The starting design is a 94-residue minibinder that sets its second and third helices against a phage tail assembly protein from Paenibacillus. Every structure and every effect on binding described here is computed, not measured.

Target sequence: MEIKLVIDKKEKTFTVPFVSARMLRKSVEFSKTRNTSDLSPEDLDEMADYTVDLFGAQFTRDNVYDGLSSHEFIPTVMYLMNAAVSKVNDDAGGNEDPNVRARA

Starting binder sequence: PTLAEQFLALVEDPNSTADDLFFIMKAMMDLVYDKAQATDSLDKKEAADQLFKKFYQVLFKLLVGGISPNDPQLKKDMRELAEAYENVLEILDS

Here is the predicted structure of the unmutated complex.
């Protein structure tokens, strides 16, 4: 799994070092506590923090918010959550795309 | 074929995966975003924003909710999304 963030006007690529059981638990908790796609600012912060934690704090919350276009943030984090669960279970077609998709 | 036609083909294909649907929806959102950035019209930007909310609802079910791409209600939601997408593109291109 990887993410591409624009930092200092340059696109940088980061990879997940490993997917911990804590990250799986966070993905499940997020899906269980939200019944709709209506996300509050606090939910967006949680999604940004999830991304930072998933990537082992190689970047900051601000790097996530500033490094993705406004329409990219929610889809990218949702894709990462799904990929983290799928990789742990190894039962879905969810691949670790090299993933221009996460930055676009 | 248009992005909407490609999307609907994937919606109706029982072999489509969440990844297949995510990537085509991402391409659709990217196009809408680019067109909405190119206009100063508040009405056009609002139409794009409402469409993004519909995309996020579908993506939430597919990626976070764990609902199968073959779920009948999710397929219905995706068909409605394709129609909403075409309507908003027409608005943005006007």
């Amino acid at each position: 799994m990887e993410i591409k963030l624009v930092i200092d006007k340059k696109e940088k690529t980061f990879t997940v070092p490993f997917v911990s059981a804590r990250m799986l638990r966070k993905s499940v908790e997020f899906s269980k506590t939200r019944n709709t796609s209506d996300l509050s600012p606090e939910d967006l912060d949680e999604m940004a923090d999830y991304t930072v934690d998933l990537f082992g704090a190689q970047f900051t919350r601000d790097n996530v918010y500033d490094g993705l276009s406004s329409h990219e943030f929610i889809p990218t984090v949702m894709y990462l959550m799904n990929a983290a669960v799928s990789k742990v279970n190894d039962d879905a077609g969810g691949n670790e795309d090299p993933n221009v998709r996460a930055r676009a | 074929p248009t992005l909407a036609e490609q999307f609907l083909a994937l919606v109706e294909d029982p072999n489509s995966t969440a990844d297949d649907l995510f990537f085509i929806m991402k391409a659709m959102m990217d196009l809408v975003y680019d067109k909405a950035q190119a206009t100063d019209s508040l009405d056009k930007k609002e139409a794009a924003d409402q469409l993004f909310k519909k995309f996020y609802q579908v993506l939430f079910k597919l990626l976070v909710g764990g609902i199968s791409p073959n779920d009948p209600q999710l397929k219905k939601d995706m068909r409605e999304l394709a129609e909403a997408y075409e309507n908003v593109l027409e608005i943005l291109d006007s």

Binder helix 2 runs along the target from His71 to Tyr79. Its Phe22 lies against Pro75 and Tyr79, Lys26 forms a salt bridge with Glu72, and Asp30 hydrogen-bonds to His71. Helix 3 gathers Phe60, Leu63 and Val64 around the target's Met78, with Phe60 also reaching the loop at Arg34 and Thr36. All mutations are in the binder, and each variant is made from and compared with the best design so far.

## Variant 1: F22V+V64I

F22V+V64I is predicted to weaken binding greatly. No reliable bound arrangement emerges, so new contacts cannot be read. Valine removes the ring that covered the target's Pro75 and Tyr79, a plausible cost, while isoleucine adds a carbon beside Ser31 and Met78. This pair alone cannot separate the effects.

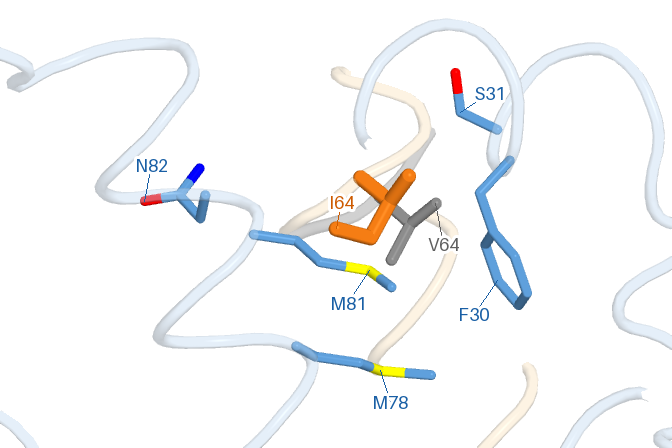
V64I near target Phe30, Ser31, Met78, Met81 and Asn82, with the old side chain gray, the new one orange and target residues blue. Throughout, dashed lines are the polar contacts of just the one model drawn; the discussion ignores those that don't recur across predictions.

## Variant 2: K53A+F60D

K53A+F60D ranks lower. Position 53 has no stable target contact before or after. Asp60 keeps the target's Met78 but loses Arg34 and Thr36, and the binder shifts, its Tyr56 gaining a hydrogen bond to the His71 backbone. A small, charged group is probably a poor substitute for a ring beside methionine.

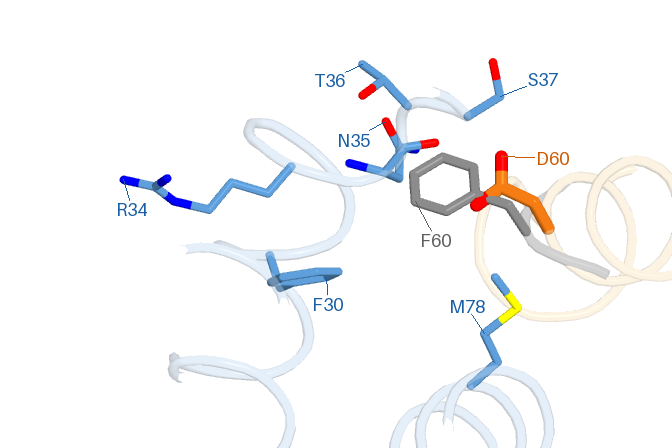
F60D with target Phe30, Arg34 through Ser37, and Met78.

## Variant 3: F22R+F60L

With F22R+F60L, predicted affinity decreases sharply, and the binder's placement becomes uncertain. Arginine brings a charge to the site over the target's Pro75 and Tyr79, while leucine offers less surface than phenylalanine to span Met78 and the Arg34 loop. Either could be responsible.

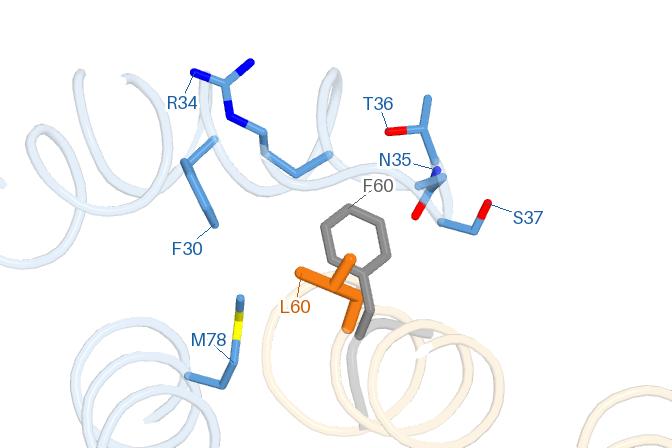
F60L with target Phe30, Arg34 through Ser37, and Met78.

## Variant 4: D30Y

D30Y is predicted to bind far worse, with no dependable model of the complex. The binder's Asp30 had hydrogen-bonded to the target's His71. Since this mutation stands alone, the position clearly matters to the prediction, perhaps because that bond is needed or because tyrosine is too bulky.

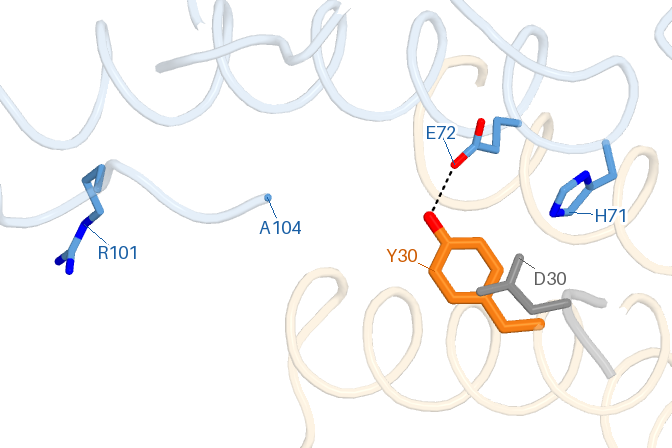
D30Y with target His71, Glu72, Arg101 and Ala104.

## Variant 5: K53N

K53N ranks about level with the starting design and is not kept. Neither lysine nor asparagine at this helix 3 position engages the target consistently, which probably explains why losing the charge matters so little.

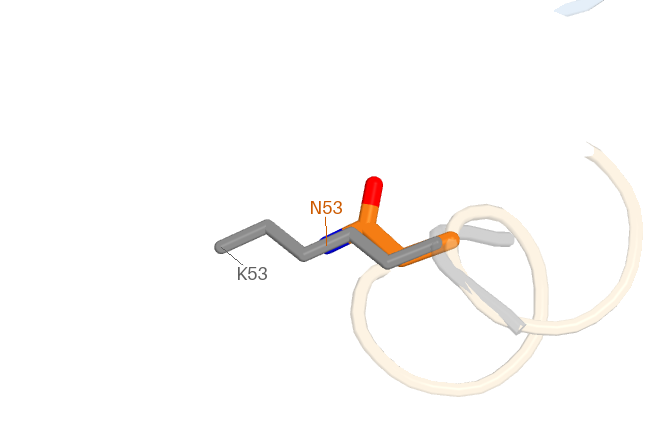
K53N, with no target residue near enough to be drawn.

## Variant 6: D19N+Y56N

D19N+Y56N is predicted to strengthen binding, and both mutations are carried forward. Asp19 rested against the target's Tyr79, whereas neutral Asn19 only grazes Tyr79 and Asn82. Asn56 retains tyrosine's contact with Ile74 but releases Pro75. The binder's Lys26 now nestles against Glu72, while Leu63 loses a backbone hydrogen bond to Asn82. These contacts do not readily explain the gain, and neither mutation can be credited alone.

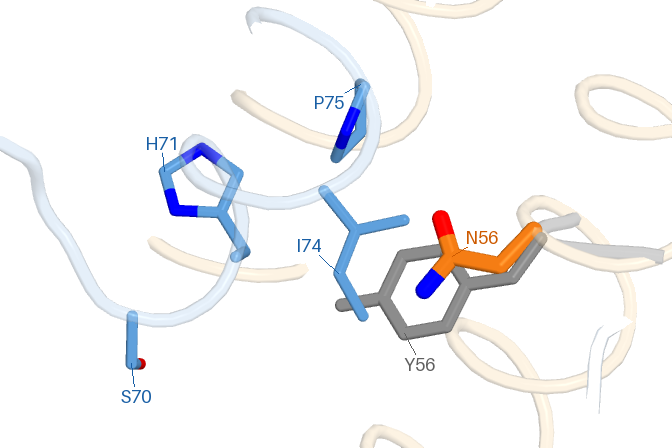
Y56N with target Ser70, His71, Ile74 and Pro75.

## Variant 7: Y33L+F60Y

Y33L+F60Y is far inferior by the score. Tyr33 touched the target's Ser69 and His71, but leucine reaches only His71. Tyr60 gains Phe30 and a hydrogen bond to the Arg34 backbone, yet gives up the Asn35 and Thr36 contacts that Phe60 makes in the best design so far. Lys26 also sits less snugly against Glu72. The new hydrogen bond apparently cannot repay the lost packing.

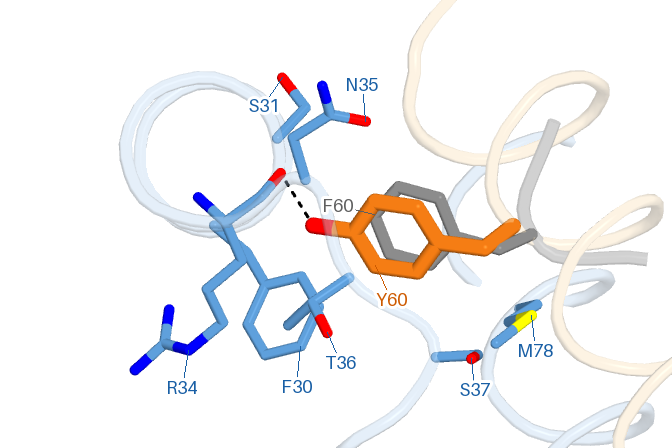
F60Y with target Phe30, Ser31, Arg34 through Ser37, and Met78.

## Variant 8: F22Y+V64I

Predicted affinity increases with F22Y+V64I, which becomes the best design so far. Tyr22 preserves the aromatic contact with the target's Pro75 and Tyr79. Ile64 keeps valine's contacts with Ser31 and Met78 and extends to Phe30 and Met81, suggesting that it fills a hydrophobic recess more fully, though its share of the gain is not isolated. V64I also appeared in variant 1, so the loss there probably came from F22V.

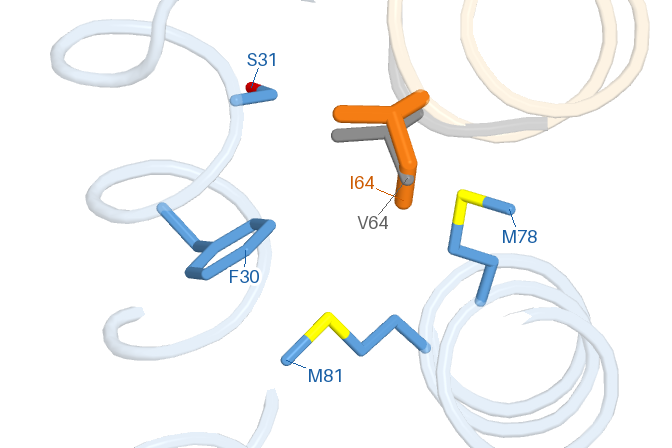
V64I with target Phe30, Ser31, Met78 and Met81.

## Variant 9: Y22W

Y22W leaves predicted binding essentially unchanged, and Tyr22 stays. Tryptophan still covers the target's Pro75 and Tyr79 and adds a hydrogen bond to the Pro75 backbone. The binder's Leu63 regains its backbone bond to Asn82, but both it and Phe23 lose touch with Tyr79. Gains and losses seem to cancel at a site that accepts several aromatic rings.

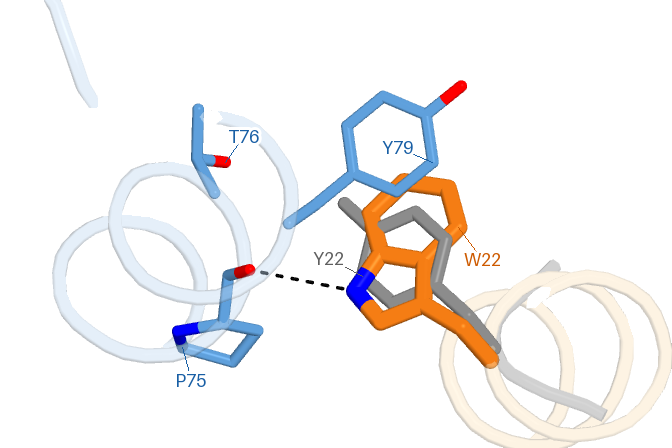
Y22W with target Pro75, Thr76 and Tyr79.

## Variant 10: F60M+I64A

F60M+I64A ranks much lower. Met60 holds the target's Met78 but none of the loop from Arg34 to Thr36. Ala64 gives up isoleucine's packing against Phe30, Ser31, Met78 and Met81, leaving a backbone hydrogen bond to Ser31. The binder shifts, probably because two neighboring hydrophobic supports have been reduced together.

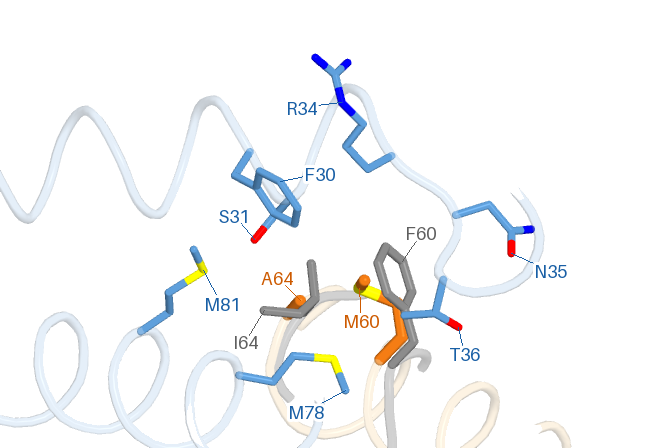
F60M and I64A with target Phe30, Ser31, Arg34 through Thr36, Met78 and Met81.

## Variant 11: F52K

F52K is predicted to bind worse. Lysine still touches the target's His71, as phenylalanine did, but the binder's Met29 loses Pro75 and its Tyr33 loses Ser69. The ring on helix 3 may therefore help seat helix 2, a job that a flexible, charged chain does less well.

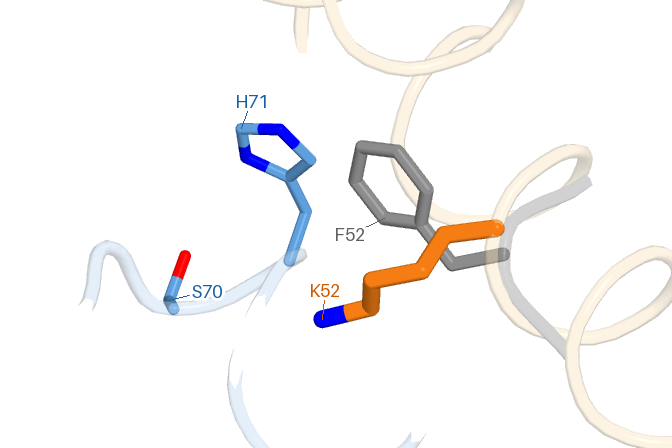
F52K with target Ser70 and His71.

## Variant 12: G65K

G65K is superior by the score and joins the best design so far. Glycine made no lasting target contact, whereas Lys65 hydrogen-bonds to the backbone of the target's Ser31 and Arg34. Lysine's long reach and terminal amino group suit exposed carbonyl oxygens where a helix gives way to a loop, and these bonds probably account for the gain.

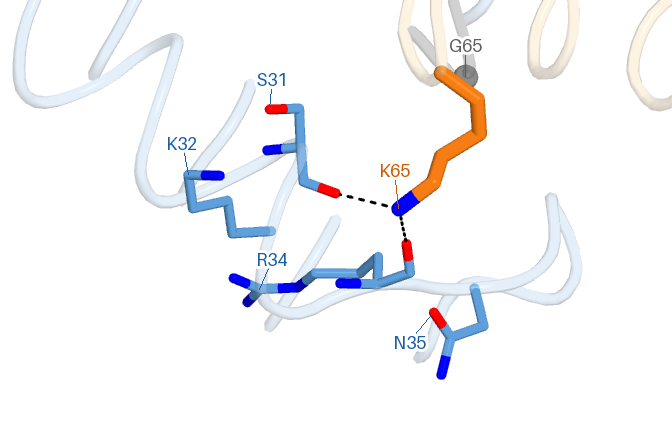
G65K with target Ser31, Lys32, Arg34 and Asn35.

## Variant 13: Y33V+L59Q

Y33V+L59Q is predicted to weaken binding substantially. Val33 keeps the target's His71 but loses Ser69, as leucine did in variant 7. Gln59 still meets Pro75, but presents a polar amide to a nonpolar ring that leucine matched well. Both the shorter reach and the added polarity may contribute.

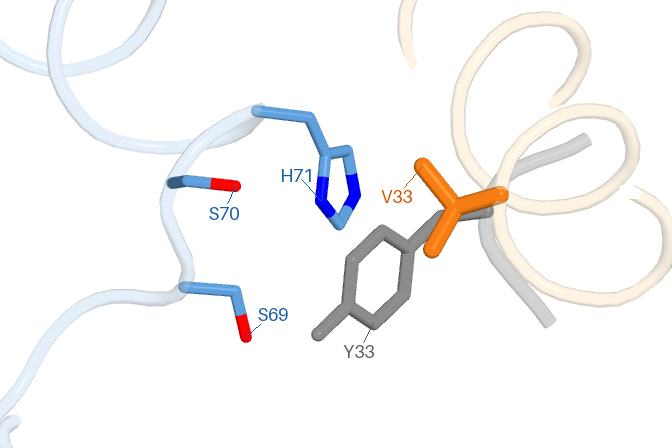
Y33V with target Ser69, Ser70 and His71.

## Variant 14: L59I+K65E

Predicted affinity decreases for L59I+K65E. Position 59 trades the target's Pro75 for Met78, and Glu65 loses lysine's backbone hydrogen bonds, as expected for a carboxylate that cannot donate to carbonyls. The binder's Tyr22 gains a bond to the Pro75 backbone, but Phe60 loses a contact with Ser37 and Leu63 leaves Met78. Undoing lysine's contribution is a likely cause, though altered packing may add to it.

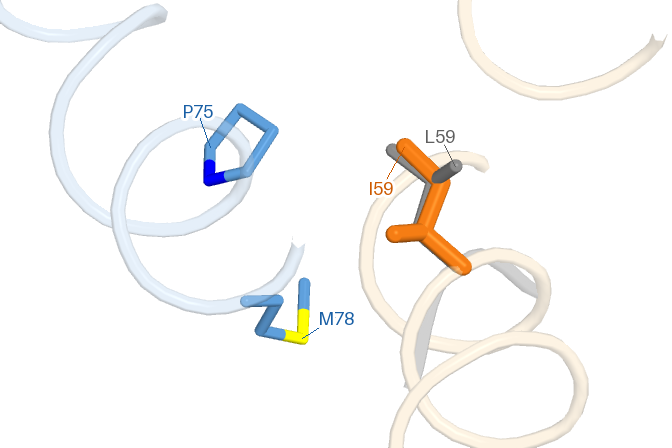
L59I with target Pro75 and Met78.

## Variant 15: F23Y+F60M

F23Y+F60M ranks below the best design so far. Tyr23 stays against the target's Tyr79 and adds a hydrogen bond to it. Met60 again touches only Met78, abandoning the loop from Arg34 to Ser37. The recurrence points to position 60 as the likelier cause, since a flexible chain seems unable to replace the ring's broad face.

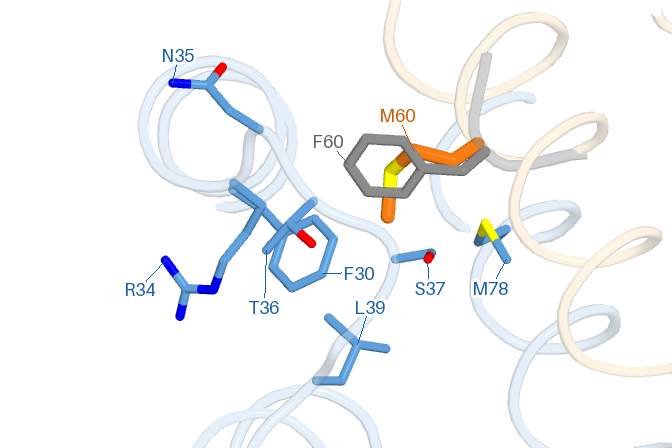
F60M with target Phe30, Arg34 through Ser37, Leu39 and Met78.

## Variant 16: M29F+N56Q

M29F+N56Q is predicted to bind much worse. Phe29 adds the target's His71 to methionine's Pro75 contact, and Gln56 keeps Ile74 while gaining a hydrogen bond to the Ser37 backbone. The binder's Tyr33 loses Ser69, possibly displaced by the new ring nearby. Otherwise, the contacts do little to explain so large a drop.

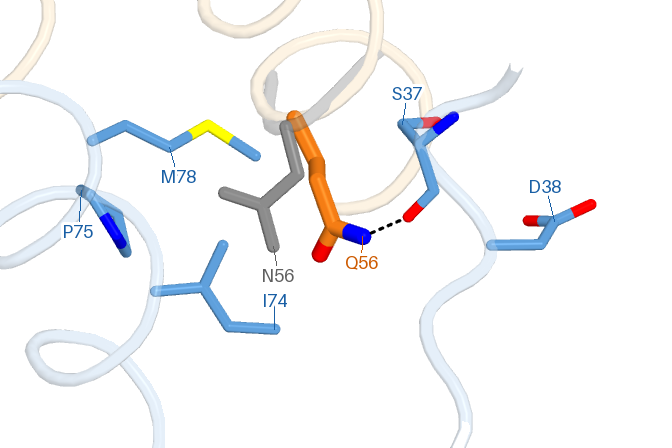
N56Q with target Ser37, Asp38, Ile74, Pro75 and Met78.

## Variant 17: K26N+L63N

With K26N+L63N, predicted affinity falls steeply, and no trustworthy binding mode is found. Asn26 lacks the charge for lysine's salt bridge with the target's Glu72. Asn63 puts a polar group where leucine lay against Met78, Tyr79 and Asn82. Either change could unsettle the interface.

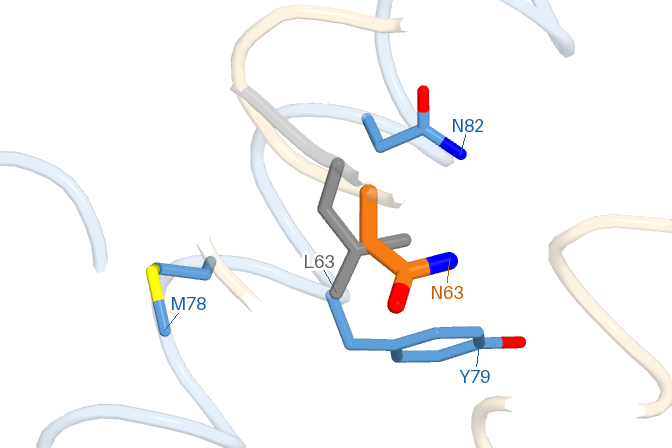
L63N, laid onto the earlier design's pose, with target Met78, Tyr79 and Asn82.

## Variant 18: F23M

F23M makes no appreciable difference to the ranking and is not adopted. Methionine only brushes the target's Tyr79, where phenylalanine made fuller contact. The ring at position 23 thus appears to contribute little.

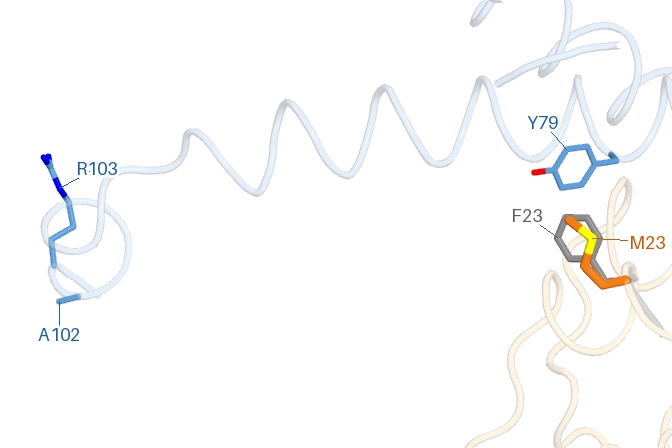
F23M with target Tyr79, Ala102 and Arg103.

## Variant 19: F23W+I64Y

F23W+I64Y is markedly inferior by the score. Trp23 preserves the contact with the target's Tyr79. Tyr64 hydrogen-bonds to the backbone of Phe30 and Ser31 and reaches Arg34 and Thr36, but loses Met78. The binder shifts, Phe60 loses Arg34 and Asn35, and Lys65 loses its bond to Ser31. Tyrosine appears too large here, gaining contacts at its neighbors' expense, though tryptophan's effect is not isolated.

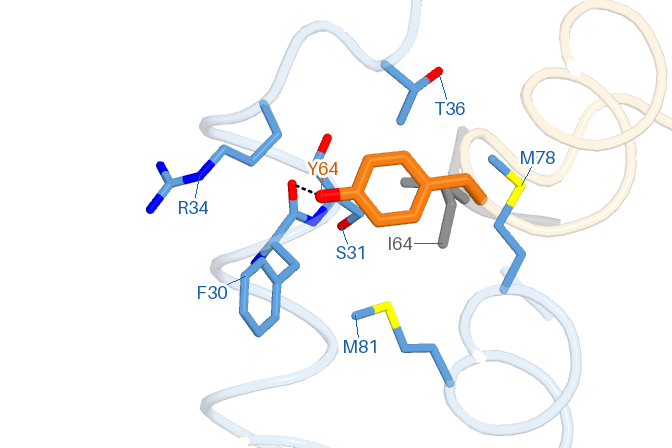
I64Y with target Phe30, Ser31, Arg34, Thr36, Met78 and Met81.

## The final design and what the target wants

The best design overall is variant 12, carrying D19N+F22Y+Y56N+V64I+G65K. It ranks far higher than the starting design, and its interface is predicted with confidence.

Final binder sequence: PTLAEQFLALVEDPNSTANDLYFIMKAMMDLVYDKAQATDSLDKKEAADQLFKKFNQVLFKLLIKGISPNDPQLKKDMRELAEAYENVLEILDS

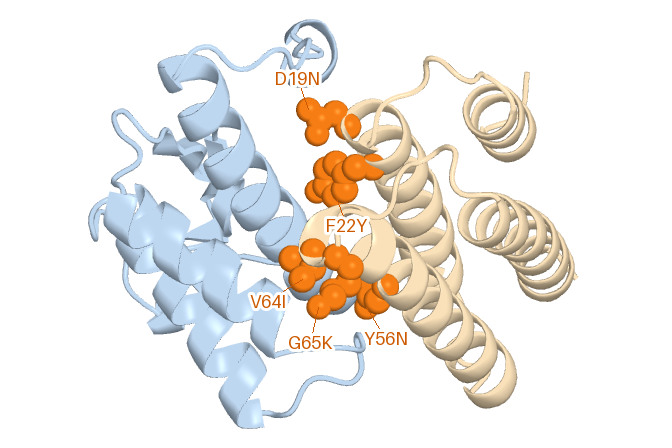
The whole final complex, with the target pale blue, the binder pale orange and side chains that differ from the start as orange spheres.

On binder helix 3, the predictions favor a hydrophobic cluster around the target's Met78: phenylalanine at 60 to span the Arg34 loop, leucine at 63, and isoleucine at 64 to reach Phe30 and Met81. Every variant replacing Phe60 ranks lower, although each carries a second mutation. Lysine at 65 adds hydrogen bonds to the target backbone, leucine at 59 covers Pro75, and asparagine suffices at 56 beside Ile74.

On helix 2, they favor an aromatic ring at 22 over the target's Pro75 and Tyr79, and lysine at 26 opposite Glu72. Around His71, they favor Asp30, despite its proximity to the like-charged Glu72, together with Tyr33 and helix 3's Phe52. Positions 23 and 53 tolerate at least some change.

The predictions argue against shrinking the central hydrophobic side chains or making them polar, against tyrosine at 30 or 64, and against an acid at 65. They favor a new hydrogen bond where the surrounding packing is preserved, and give little reward for one gained at its expense.